Client: The target is a bacterial DUF4019 domain-containing protein: MKKYYIYWLLIIACGLSACGKPSSSHAEQEKAATDAALAWLALIDKGSYKESWEQSAVPFKNSLTPEKWAEMVKPVRAPLGKVESREVRNRDYMTELPGAPKGEYVIIQFKTQFENKKDAIETVTPMLEDGKWKVSGYFIK

The starting nanobody is: QVQLQESGGGLVQAGGSLRLSCAASGSKLDKATVTWYRQAPGKQREWVATMLPNGRIRYASSVEGRFTLSRDNAKNTVYLQMNSLKPEDTAVYYCNLQTISSDYWGQGTQVTVSS

Consultant: All structures and outcomes here are computed predictions, not laboratory measurements.

Client: What does T33D/I100L do to the nanobody?

Consultant: Predicted binding is far weaker. In CDR3, I100 originally rests against target W69, V73, V76 and Y138, while T33 in CDR1 only grazes target L9. The mutant has no reliable pose, and neither mutation can be blamed alone.

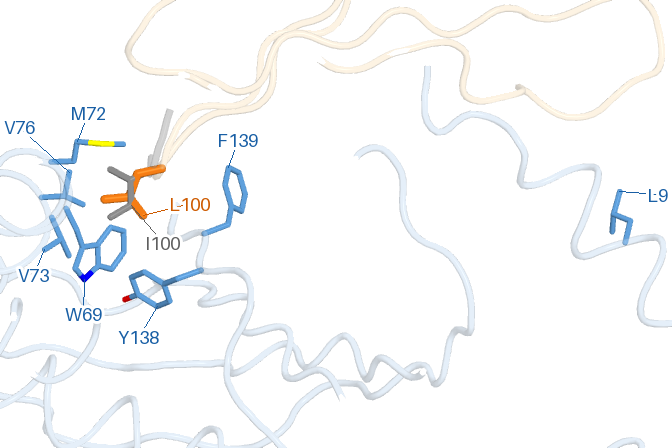
I100L near target W69, V73 and Y138, with the old side chain gray, the new one orange and target residues blue. Throughout, dashed lines are the polar contacts of just the one model drawn; the text goes by what most predictions agree on, which may be fewer bonds.

Client: And L52F/P53N/D103G?

Consultant: It is far inferior by the score. In the starting design, L52 in CDR2 contacts target S63, P53 sits at the interface's edge, and D103 hydrogen-bonds to target Y7. Glycine cannot keep that side-chain bond, but the new contacts are too uncertain to read.

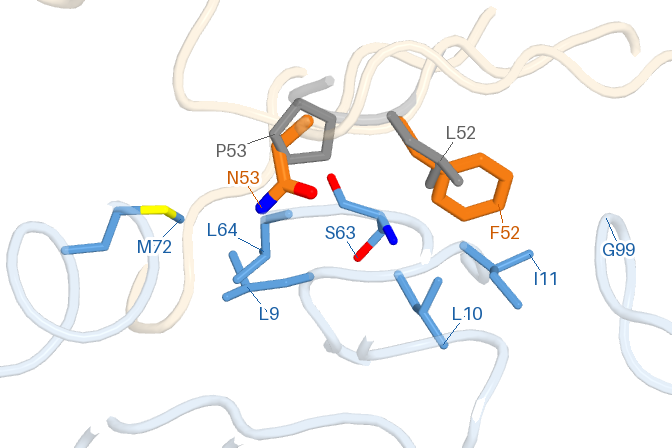
L52F/P53N overlaid on the earlier pose, near target S63 and L64.

Client: What about T35S/T50V/I100G?

Consultant: This is predicted to be very damaging. Neither threonine has a steady target contact, whereas glycine strips away the hydrophobic side chain at position 100. That is a plausible cause, though no dependable pose confirms it.

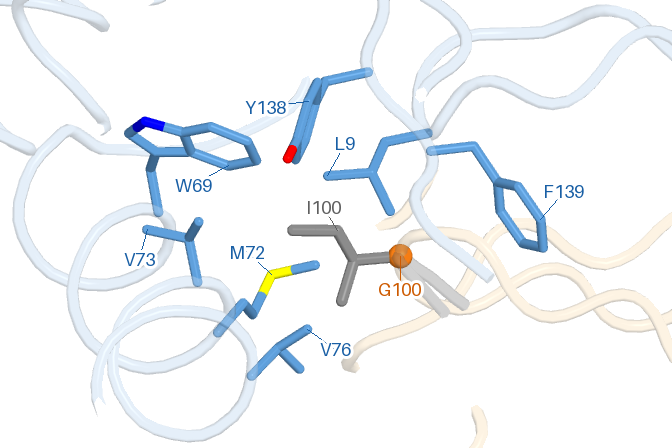
I100G overlaid on the earlier pose, near target W69, V73 and Y138.

Client: How does D30E/P53V fare?

Consultant: It is predicted to bind more weakly, so the starting design stays. D30 forms a salt bridge with target K68. Glutamate keeps the charge but reaches farther, and valine lifts proline's backbone constraint. Either could matter, as the mutant's placement is uncertain.

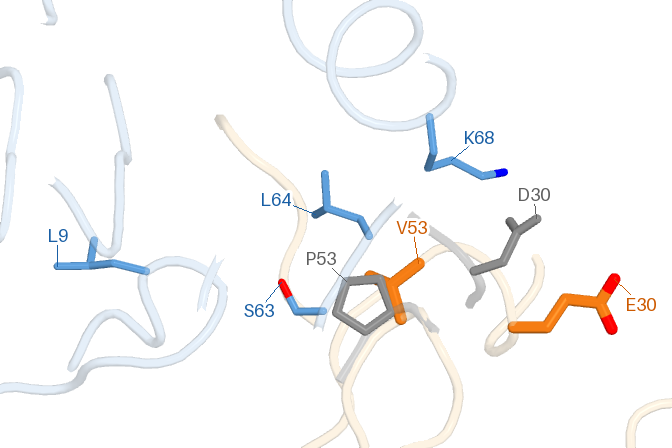
D30E/P53V near target S63, L64 and K68.

Client: And K31Y/R56N/I100L?

Consultant: Predicted binding is stronger, and this becomes the current lead. Y31 trades lysine's salt bridge with target E71 for a hydrogen bond and lays its ring against target K68 and M72. N56 hydrogen-bonds to the backbone of target N62, a residue arginine merely leaned on. L100 loses target V76 but keeps the other hydrophobic partners and the backbone bond to target I140. The ring's added packing may help, but the three mutations share the credit.

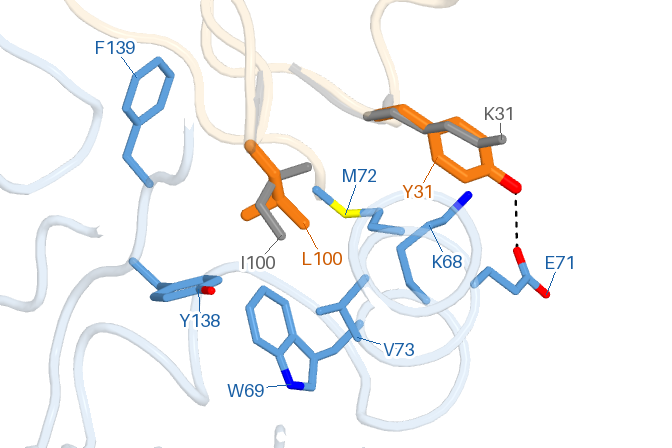
K31Y/I100L near target K68, W69, E71, M72 and Y138.

Client: What happens with N54T/Q98R?

Consultant: It is predicted to impair binding. N54 hydrogen-bonds to the backbone of target N62 and S63, whereas T54 only rests against S63. Position 98 moves from target Y7 to L10 and F139, and the shifted pose brings binder P53 against target L64. The lost bonds may outweigh these new contacts.

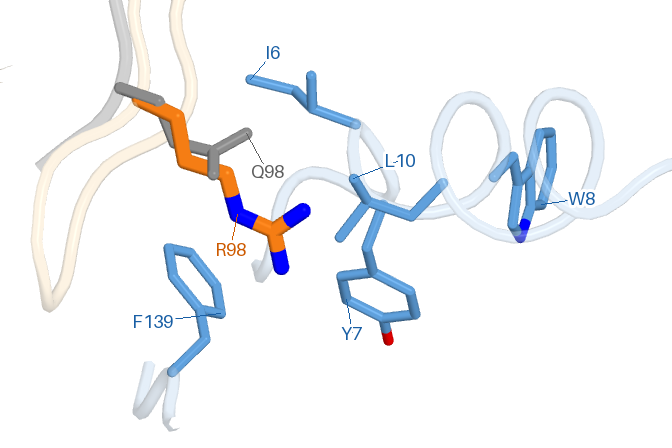
Q98R near target Y7, L10 and F139.

Client: And D30Q/T33I/T99L?

Consultant: Predicted binding is much weaker, with no trustworthy pose. The threonines make little or no target contact, but neutral glutamine cannot keep the salt bridge with target K68, which makes D30Q a reasonable suspect.

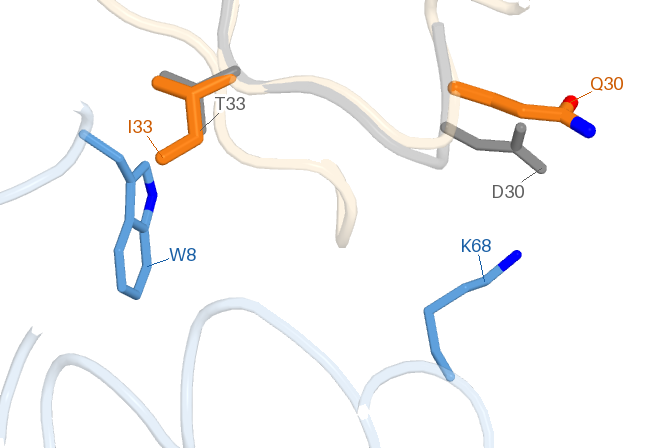
D30Q/T33I overlaid on the earlier pose, near target W8 and K68.

Client: What about T33D/S101T?

Consultant: This design is superior by the score and becomes the current lead. Position 33 still has no steady partner, and T101 contacts target V76 as serine did. Binder N54 gains packing against target L64, while binder W47 and R58 lose theirs against target P98 and G99, respectively. These contacts do not clearly explain the gain.

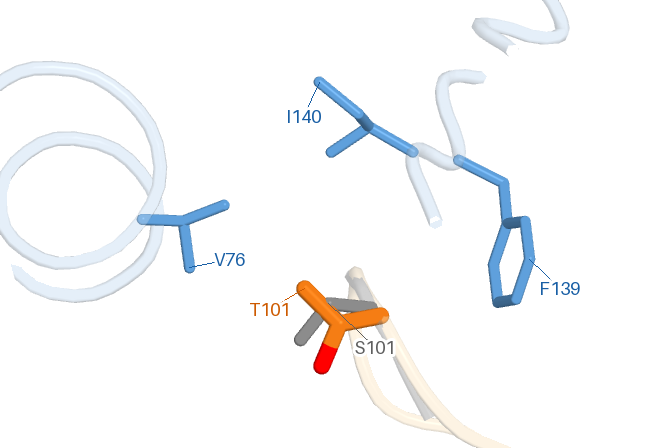
S101T near target V76, F139 and I140.

Client: How does Y31L/T101S/D103E compare?

Consultant: It is predicted to bind far more weakly. L31 still meets target K68 and M72 but has no hydroxyl to bond with target E71. S101, a methyl group smaller, only brushes target V76. Position 103 has no steady contact either way, so the other two losses seem likelier causes.

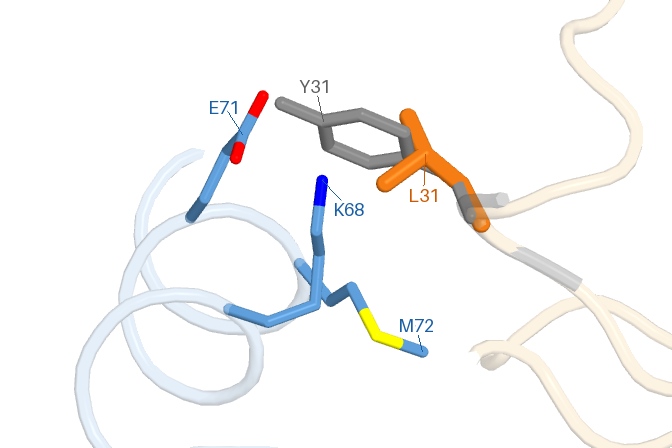
Y31L near target K68, E71 and M72.

Client: And Q98R/L100V/D103E?

Consultant: It is predicted to be tolerated, with about the same result, so the current lead stays. The smaller V100 loses target W69 and V73 but retains M72, Y138 and the backbone bond to I140. R98 now lies against target F139, which E103 only skims. Gain and loss may cancel.

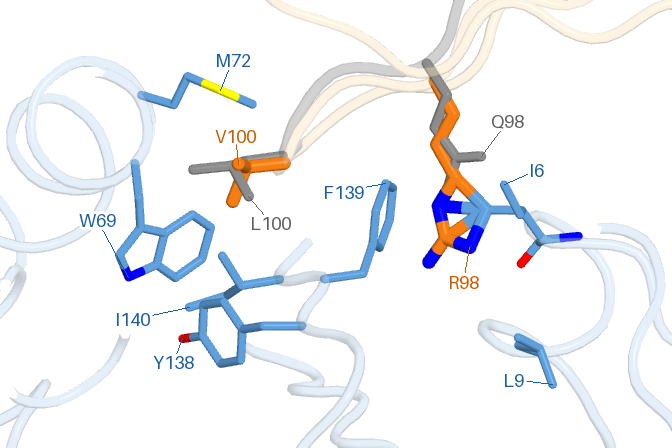
Q98R/L100V near target W69, M72, Y138 and F139.

Client: What does D30G/Y31F/N56I do?

Consultant: It is predicted to impair binding severely. It removes the charge paired with target K68, the hydroxyl bonded to target E71 and the amide bonded to target N62. No clear pose emerges, so blaming these polar losses is an inference.

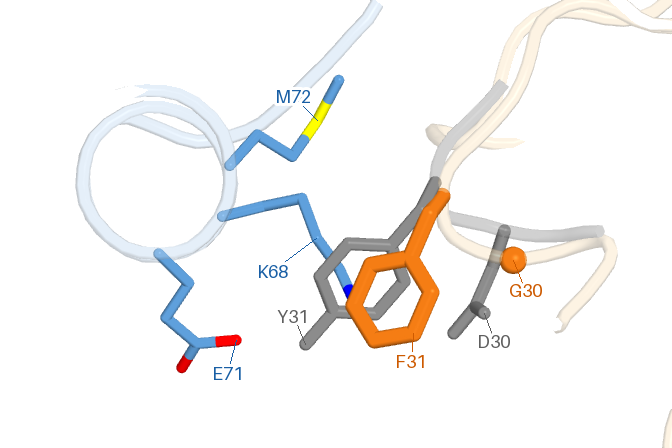
D30G/Y31F overlaid on the earlier pose, near target K68, E71 and M72.

Client: And Y31L/N56D?

Consultant: By the score, it is far inferior. L31 touches target E71 and M72 but loses tyrosine's hydrogen bond and its contact with target K68. D56 hardly reaches target N62, and its carboxylate cannot donate a hydrogen bond as the amide could. The pose shifts, bringing binder T101 against target I140 and parting binder W47 from target G99.

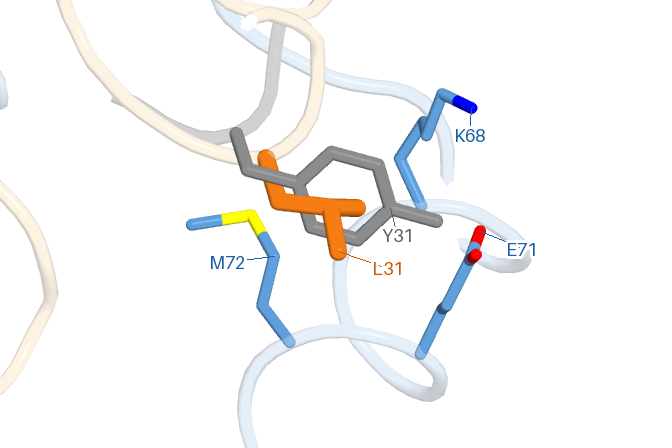
Y31L near target K68, E71 and M72.

Client: What about N54D/T101L?

Consultant: Predicted binding is much weaker, and the mutant cannot be placed reliably. Aspartate puts a negative charge where N54 bonds to the backbone of target N62, and leucine adds bulk where T101 meets target V76. Either might disturb the fit.

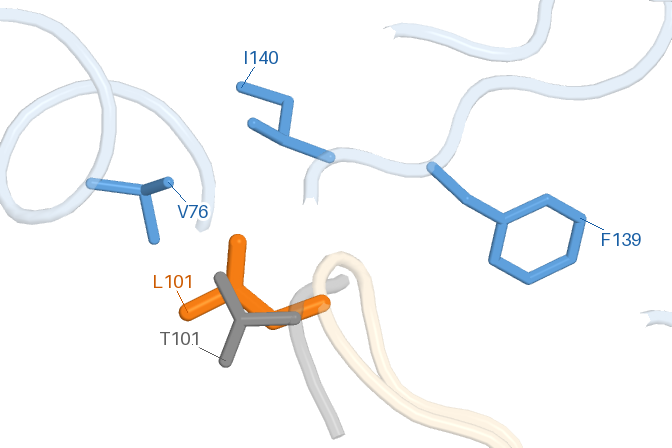
T101L near target V76, F139 and I140.

Client: And N56G/Q98R?

Consultant: Predicted binding is essentially unchanged, and the current lead is kept. G56 gives up the bond to target N62, while R98 settles against target F139 and binder W47 regains target P98. The lost bond may be dispensable or offset by that packing.

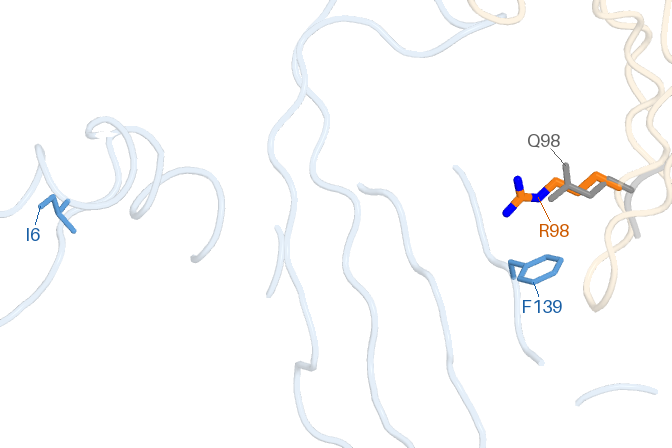
Q98R near target I6 and F139.

Client: How does D30Y/L100I fare?

Consultant: The pair is predicted to be highly damaging. Y30 replaces the salt bridge to target K68 with a glancing contact. I100 gains target V76 but loses W69 and Y138, and in the shifted pose binder N54 leaves target L64. Isoleucine reaches both aromatic residues in the starting design, so I suspect the lost charge more.

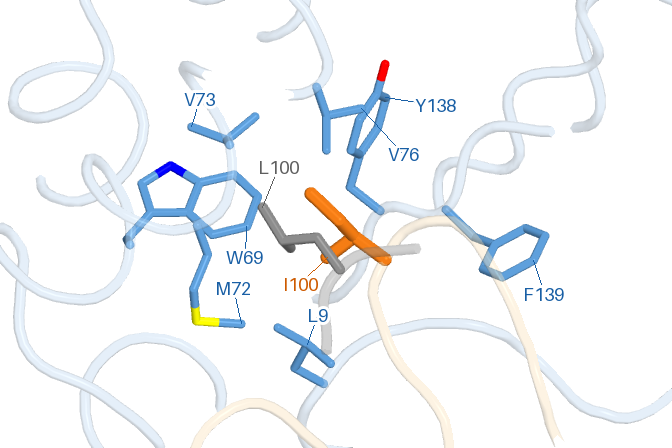
L100I near target W69, M72, V73, V76 and Y138.

Client: And L52Y/N54S?

Consultant: This design is predicted to bind more tightly and becomes the current lead. Y52 rests on target S63, as leucine did. S54 loses target L64 but keeps the hydrogen bonds to target N62 and S63, adding another to the S63 backbone. The pose adjusts, and binder R58 meets target P101. A small hydroxyl side chain may suit this stretch of backbone, though its effect cannot be separated from that of Y52.

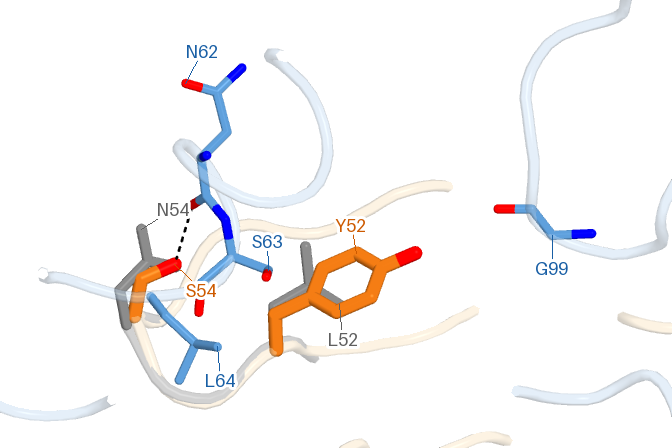
L52Y/N54S near target N62, S63 and L64.

Client: What about Y31K/S102A?

Consultant: Predicted binding is far weaker. K31 restores the salt bridge with target E71 but loses the ring's packing against target K68 and M72, and the pose moves. Position 102 only grazes target F139 either way, so losing tyrosine is the likelier cause.

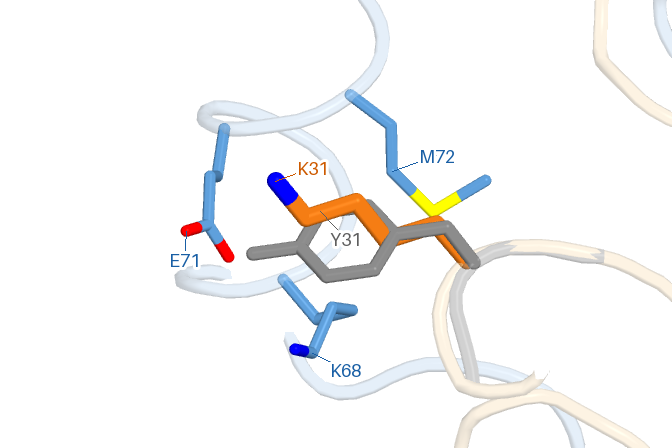
Y31K near target K68, E71 and M72.

Client: Which design is best overall?

Consultant: The one carrying K31Y/T33D/L52Y/N54S/R56N/I100L/S101T. It is far superior to the start by the score, and its interface is predicted with confidence.

Its sequence is: QVQLQESGGGLVQAGGSLRLSCAASGSKLDYADVTWYRQAPGKQREWVATMYPSGNIRYASSVEGRFTLSRDNAKNTVYLQMNSLKPEDTAVYYCNLQTLTSDYWGQGTQVTVSS

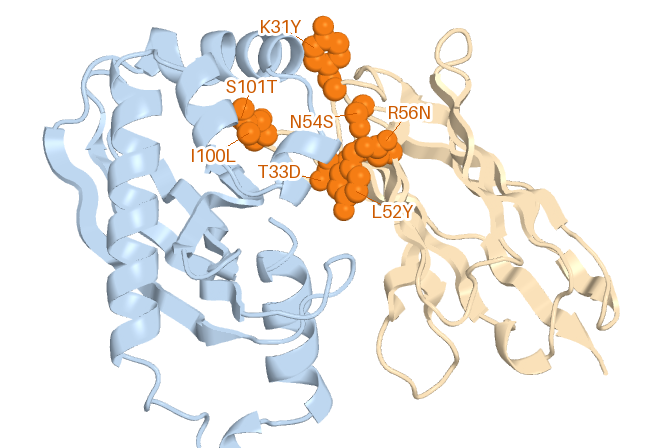
The final complex, with the target pale blue, the binder pale orange and side chains that differ from the start as orange spheres.

Client: What does this target want from a binder?

Consultant: In CDR1, the predictions favor aspartate at 30 to pair with target K68, and tyrosine at 31 to combine packing against target K68 and M72 with a hydrogen bond to E71.

In CDR2, they favor Y52 together with a small hydrogen-bonding serine at 54, along target N62 and S63. P53 meets target L64, and R58 engages the target's G99 to P101 loop. N56 adds a hydrogen bond but appears less essential.

In CDR3, they favor an aliphatic residue at 100, with leucine nestling among target W69, V73, V76 and Y138 while its backbone pairs with I140, and threonine at 101 beside target V76. From the framework, Y37, R45 and W105 surround target Y5, and W47 meets target G99.

The predictions argue against replacing D30, Y31 or P53, and against glycine at 100 or threonine or aspartate at 54. Each of those mutations comes with others, however, and company matters: T33D and I100L are predicted to be very damaging as a pair in the starting design, yet both belong to the best one.